User: The target is a tail assembly chaperone from Staphylococcus: MEIKFNGKEYELSFGFKFMNDIDKKLGMEMNQLTMGQGISMLVPNLQEANPVAIGHTILAATSHHKKAPKTDEEISEVLDQVAEEQGYESFAEDVLKELGKRSMTQSLVPKEYRQAKKAAEKK

The starting minibinder is: SLERVLRELQALEAASPGKSAAEIEREAAEIFRRSGDPQLLELYERESALGRKVMPDPEERARRGLRSFVRGFEALAPFLRAERRAQ

Predicted structure:
Amino acid sequence: MEIKFNGKEYELSFGFKFMNDIDKKLGMEMNQLTMGQGISMLVPNLQEANPVAIGHTILAATSHHKKAPKTDEEISEVLDQVAEEQGYESFAEDVLKELGKRSMTQSLVPKEYRQAKKAAEKK
Amino acid sequence: SLERVLRELQALEAASPGKSAAEIEREAAEIFRRSGDPQLLELYERESALGRKVMPDPEERARRGLRSFVRGFEALAPFLRAERRAQ
Repeated sequence: MEIKFNGKEYELSFGFKFMNDIDKKLGMEMNQLTMGQGISMLVPNLQEANPVAIGHTILAATSHHKKAPKTDEEISEVLDQVAEEQGYESFAEDVLKELGKRSMTQSLVPKEYRQAKKAAEKK
Repeated sequence: SLERVLRELQALEAASPGKSAAEIEREAAEIFRRSGDPQLLELYERESALGRKVMPDPEERARRGLRSFVRGFEALAPFLRAERRAQ
């Protein structure tokens, strides 16, 4: 998955840095159960294609790139392009499917996003 | 506590069809402020700042913003119940 910003394409990463950044930004301190807390809060809002949730996703998923969008204004510009080129609903569904492919996040999304791709990829 | 904040936000959402965007935003802000939790207030302020940039329509912003907090905090409810039982 990719977004465009300042004439460049940035590939989205849903690895450990993404998870950590989301949990720090959206998560709440709880006993010893902090990993996945921010992702759990993000998922229902992605299901509703909420632009703020999509913005957080883009910010965290491109945070490994020095020149990626960082400010609220820059994220707003990227979101305008996402809405125009793909639509918020389609983009958010693709994010949920990416989370459903990964062993670290698949339990945090509804079963409909945990595709059989994991089984097919084992071939 | 986060459970009390969630219950108050849920009550506000249930009452929200009869409220203006300004009333919803004002009452939601008060719920976070009254919590006395600086982390919750910081979350509210950060979410609201981004919401003002990406949802310029005040009706959409107020209603989707409230729903966003409710849906997000409901996703944490199982952890909150488990935490209480462990005490």

Where do they meet?

Model: Binder helix 3 runs past target L26, M28, H56, V52 and D72, while helix 4 lies along target Q37, M41, P44, N45 and E48. All structures and outcomes here are computed predictions of the interface, not measurements.

User: Evaluate the binder mutant L50I/R71Q/F73G against the starting design, our incumbent.

Model: It probably underperforms by a wide margin. Originally, L50 packs on target V52 and D72, R71 forms a salt bridge with target E48, and F73 rests on target M41. The mutant has no reliable pose, and no single mutation can be blamed.

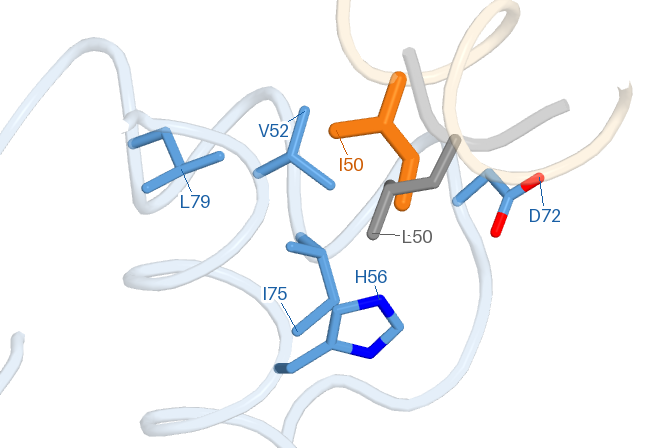
L50I beside target V52, H56 and D72, with the old side chain gray, the new one orange and target residues blue. The close-ups each come from a single predicted structure, whose polar contacts are dashed; the description keeps to bonds found in a majority of the models.

User: Does Q39K/K53E/A75I make it bind better?

Model: No, predicted binding is far worse, again without a trustworthy pose. Q39 originally touches target E29, and A75 grazes target M41 and P44. K53E turns the salt-bridge partner of target E73 into an acid, which could repel it, though the effects are inseparable.

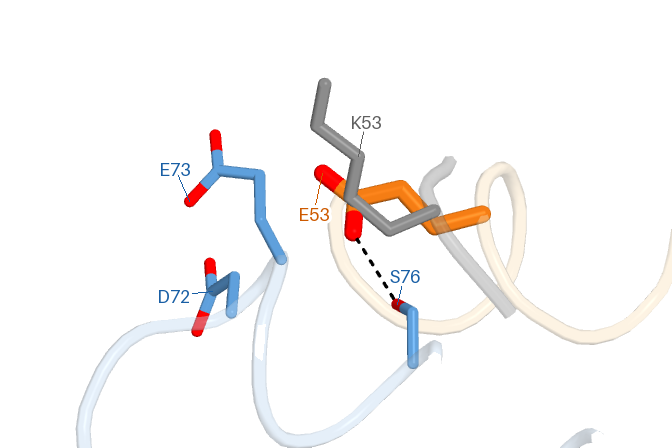
K53E beside target D72, E73 and S76.

User: How does E23A/A49E/M55S alter recognition?

Model: Predicted recognition worsens sharply. Position 23 has no steady target contact either way. E49 brings negative charge near target D72, S55 gives up methionine's packing on target P51, and binder R64 loses its hydrogen bonds to the target backbone. Any of these could contribute.

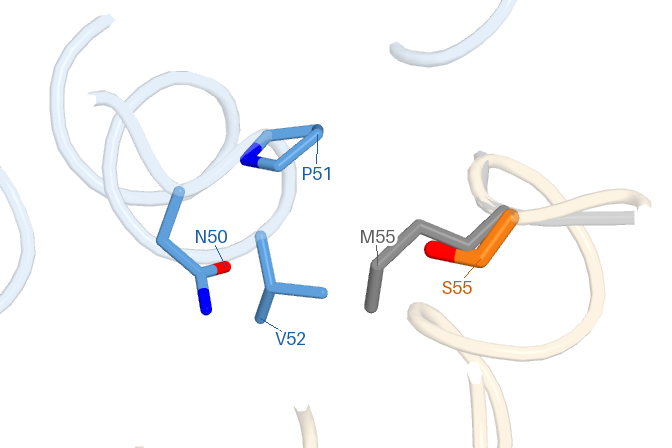
M55S beside target N50, P51 and V52.

User: How does L50A compare with the incumbent?

Model: It probably falls far short. Leucine in helix 3 packs on target V52 and D72, which alanine hardly reaches. This spot seems to need nonpolar bulk.

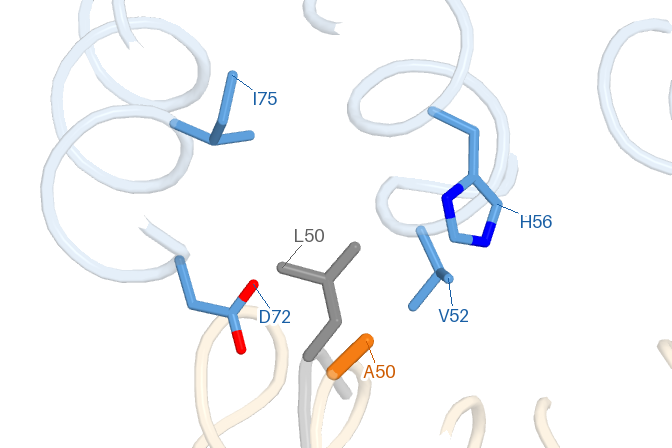
L50A beside target V52, H56 and D72.

User: Does R64E improve binding?

Model: No, modelled binding drops steeply. Arginine in helix 4 donates hydrogen bonds to the backbone of target E48 and A49. Glutamate cannot, and it places like charge near that E48.

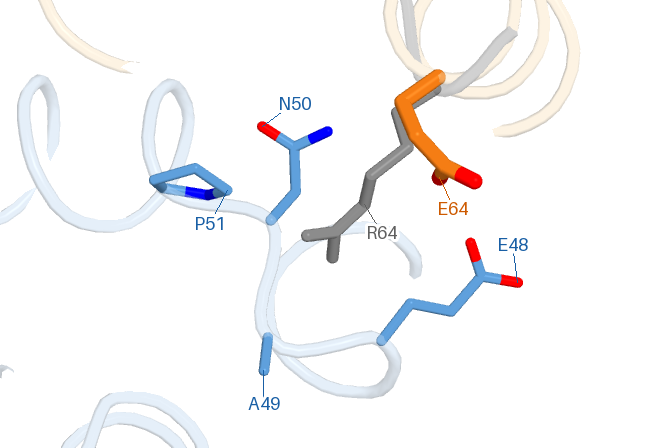
R64E beside target E48, A49 and N50.

User: What does G72L do to recognition?

Model: It is predicted to worsen. Glycine in helix 4 lightly touches target M41, P44 and N45. Leucine packs on that methionine, but binder F73 loses it, suggesting that the added bulk displaces a useful neighbour.

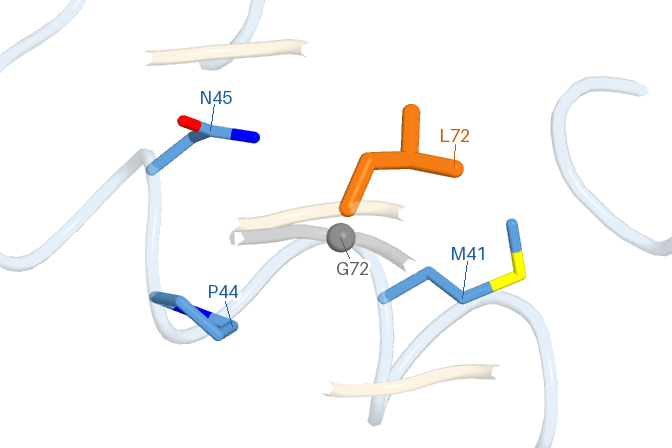
G72L beside target M41, P44 and N45.

User: Evaluate L40G/E47S/R64H.

Model: It probably does much worse than the incumbent. G40 loses most of the packing on target M28, while S47 keeps a hydrogen bond to target H56 but no longer packs there. H64 rests on target N50 without arginine's backbone hydrogen bonds. The losses may add up.

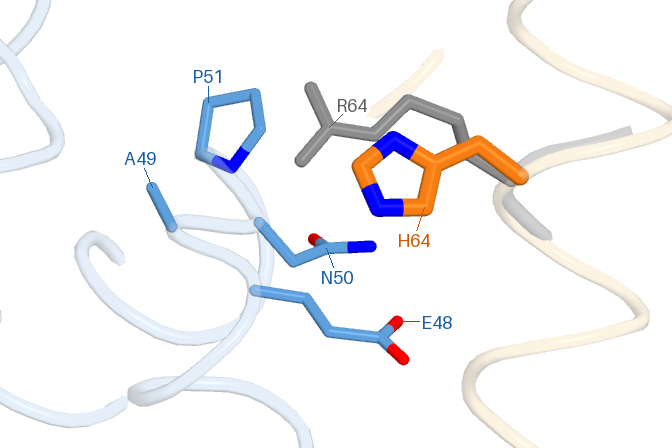
R64H beside target E48, A49 and N50.

User: Does L76K bind better?

Model: No, expected binding is weaker. Leucine in helix 4 packs on target Q37 and M41. Lysine keeps M41 and hydrogen-bonds to the backbone of target L26, but loses Q37. A charge may be costly in this methionine-rich patch.

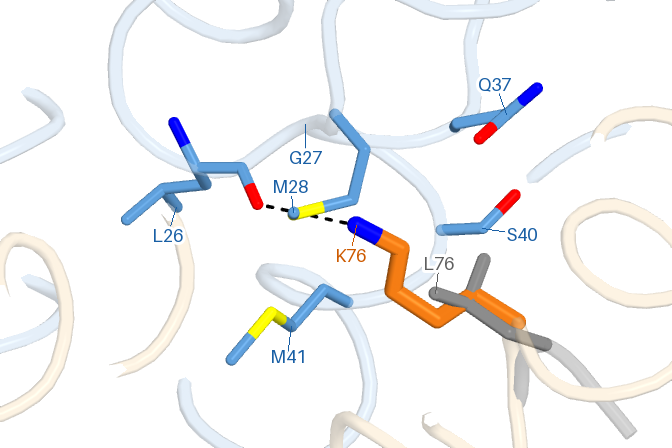
L76K beside target L26, Q37 and M41.

User: How does R71Q alone affect recognition?

Model: Predicted recognition becomes much poorer. Glutamine still packs on target P44, but the salt bridge with target E48 becomes a neutral hydrogen bond. Positive charge appears valuable here.

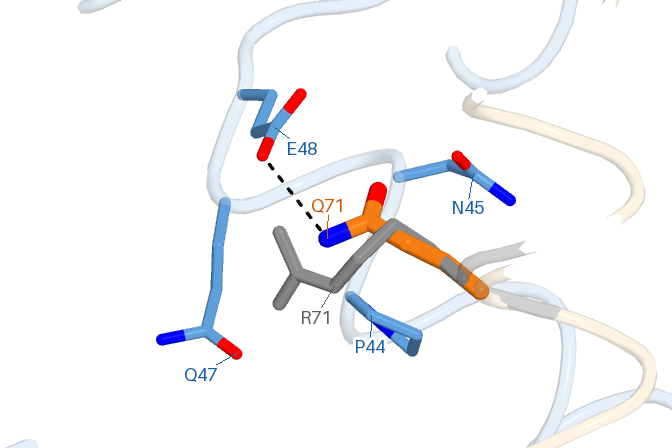
R71Q beside target P44 and E48.

User: How does L40M/R64N/L76Y compare?

Model: It probably trails the incumbent badly. Y76 adds hydrogen bonds to target Q37 and the E29 backbone. However, M40 only brushes target M28, and N64 loses the backbone hydrogen bonds, as in both earlier replacements of R64. Tyrosine's own effect stays unknown.

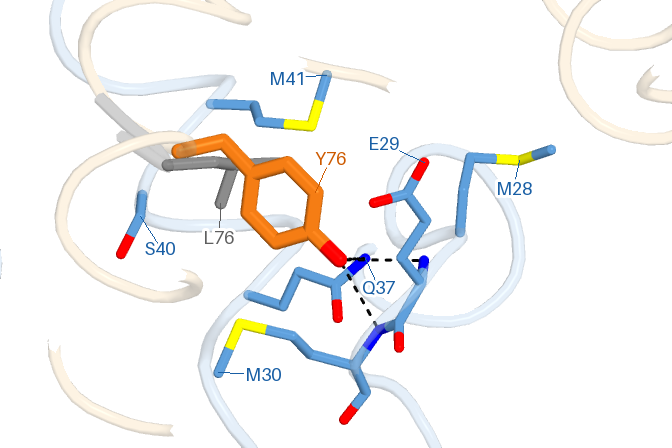
L76Y beside target E29, Q37 and M41.

User: Does S68G help binding?

Model: Yes, predicted binding goes up, making this the incumbent. Glycine gives up serine's side-chain hydrogen bond to target N45 but keeps the backbone one. Binder L50 gains target H56, and the R64 backbone bonds to target N50, so the smaller residue may let helix 4 settle closer.

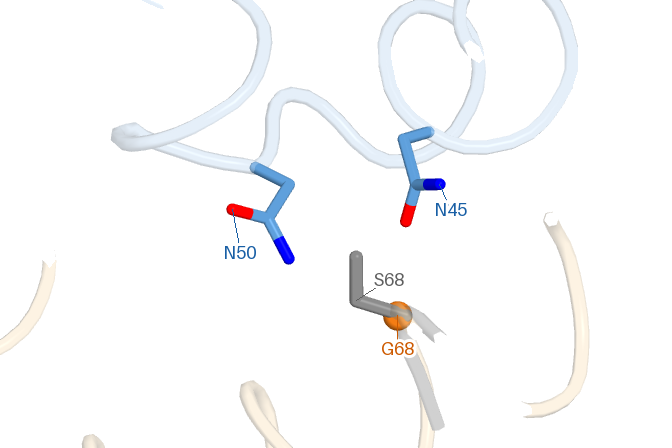
S68G beside target N45 and N50.

User: How does adding E27L/R46Q/K53A alter recognition?

Model: It improves in the prediction, and all three are kept. Position 27 has no steady target contact. Q46 retains the packing and backbone hydrogen bond at target K25 while removing a positive charge beside that lysine. A53 loses the salt bridge with target E73 but still contacts target D72 and S76. Relieved repulsion is plausible, though no mutation is isolated.

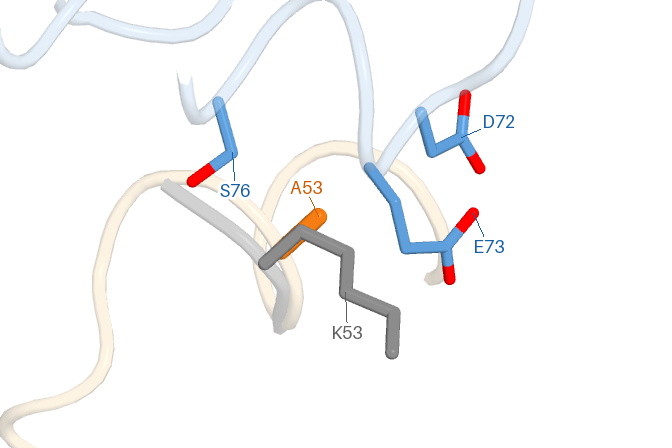
K53A beside target D72, E73 and S76.

User: Evaluate P78R against this incumbent.

Model: It probably outperforms it, and takes its place. Neither residue steadily touches the target, but binder F79 gains target G36 and L108, and binder L80 gains target Q37. Proline disrupts helical hydrogen bonding, so replacing it may position the end of helix 4 better.

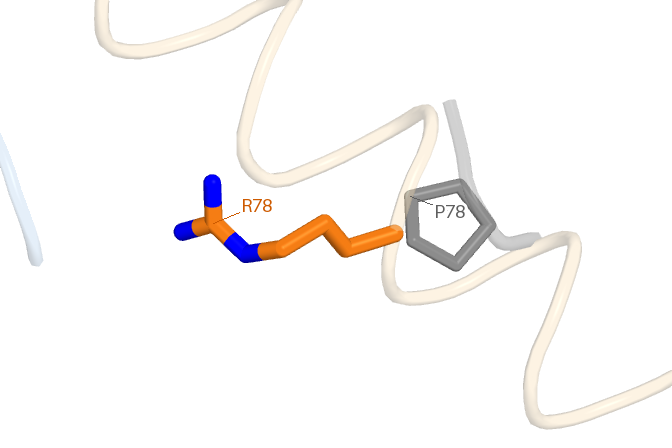
P78R, with no target residue close enough to draw.

User: Does A49V/F73Q/L76I bind better?

Model: No, computed binding is worse. V49, like alanine, only skims target D72, and I76 keeps target Q37 and M41. Q73 largely loses the ring's packing on that methionine, and binder L80 leaves target Q37. Losing phenylalanine is a likely but unproven cause.

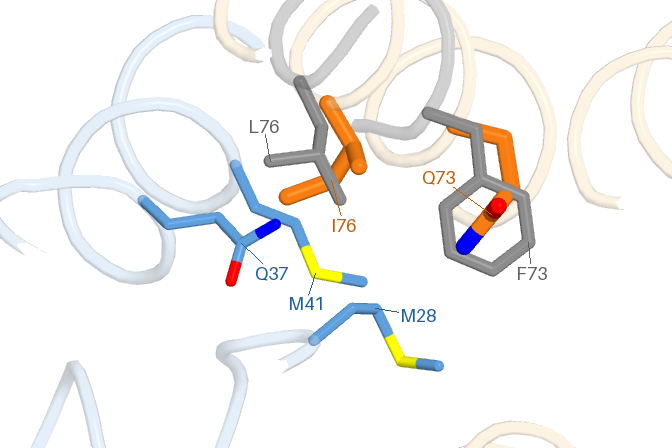
L76I and F73Q beside target M28, Q37 and M41.

User: What does M55F do to recognition?

Model: Predicted recognition is essentially unchanged, so the incumbent stays. In the loop after helix 3, phenylalanine keeps the packing on target P51 and adds target V52. Either nonpolar side chain seems adequate.

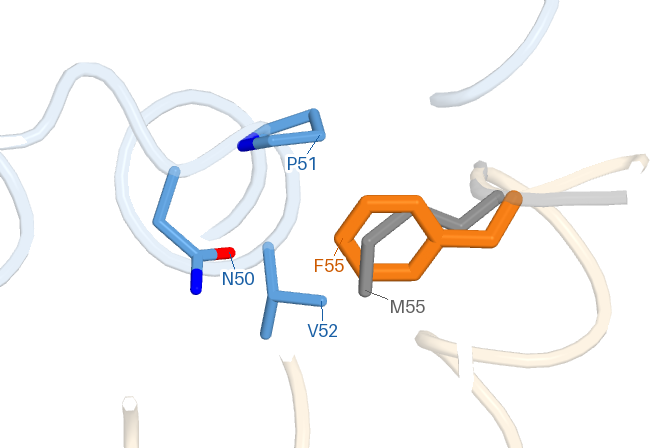
M55F beside target P51 and V52.

User: How does A49K compare?

Model: It probably matches the incumbent and is not kept. Lysine forms a salt bridge with target D72, which alanine hardly touches. The cost of shedding water and ordering a flexible side chain may cancel the gain.

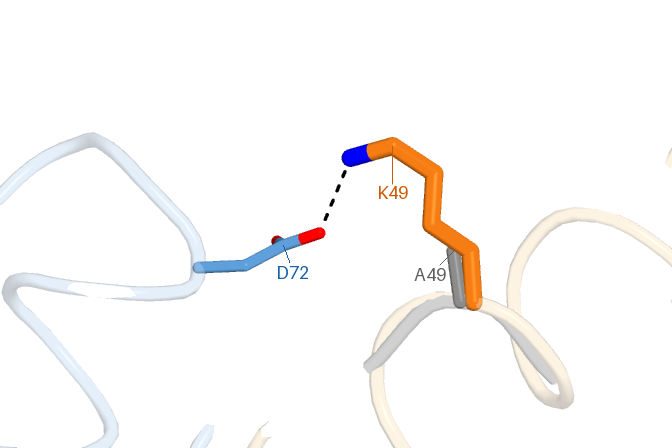
A49K beside target D72.

User: Does V54H improve binding?

Model: No, predicted binding stays about the same, and valine remains. Histidine keeps target V52, S76 and L79, trading target P51 for D72 and I75. Binder L50 and A53 lose contacts, so packing seems merely redistributed.

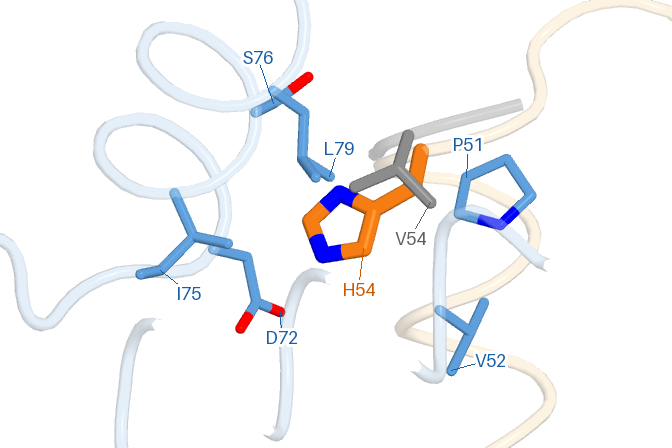
V54H beside target P51, V52, D72, I75, S76 and L79.

User: How does L40F alter recognition?

Model: The model shows little change, so leucine stays. Both side chains pack on target M28, and the ring finds no additional partner.

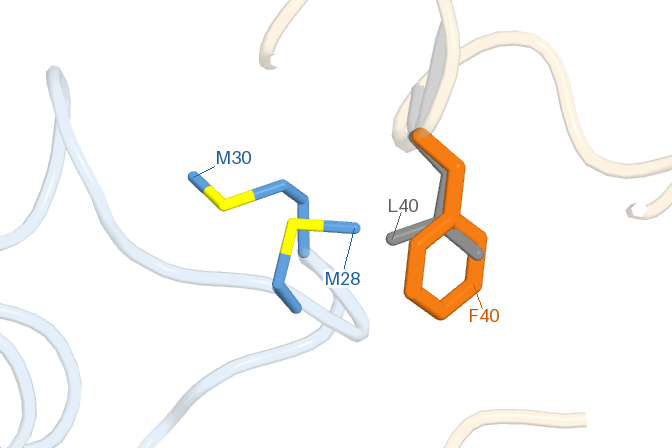
L40F beside target M28 and M30.

User: Which design is best overall?

Model: The one carrying E27L/R46Q/K53A/S68G/P78R, predicted to be far better than the start, with a confidently modelled interface: SLERVLRELQALEAASPGKSAAEIERLAAEIFRRSGDPQLLELYEQESALGRAVMPDPEERARRGLRGFVRGFEALARFLRAERRAQ

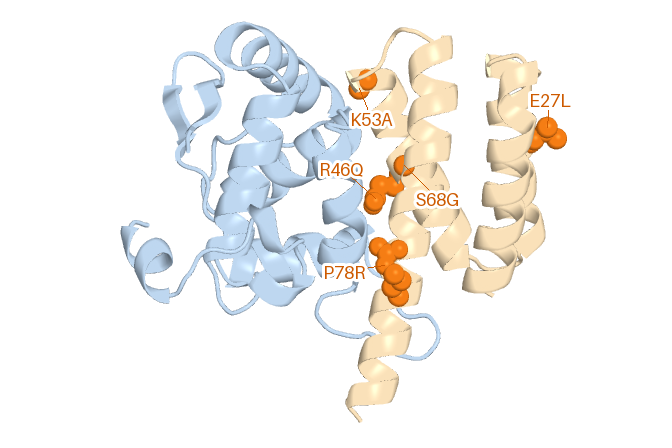
The final complex, with the target pale blue, the binder pale orange and side chains that differ from the start as orange spheres.

User: What does this target want from a binder?

Model: The predictions favor nonpolar packing from two helices. That means binder L50 against target V52 and H56, L76 and probably F73 against target M41, and F79 near target Q37 and L108. Binder positions 40 and 55 accept phenylalanine, and 54 accepts histidine.

Near target E48, they favor arginine at binder position 64 for backbone hydrogen bonds, and at 71, although the final model shows R71 packing on target P44 without its earlier salt bridge. Glycine is preferred at binder positions 68 and 72, and arginine over proline at 78. Neutral residues at binder 46 and 53 are supported only in combination with E27L.

They argue against shrinking binder L50, crowding position 72, putting lysine at 76 or placing an acid beside target E48. An extra contact or salt bridge does not by itself promise better predicted binding.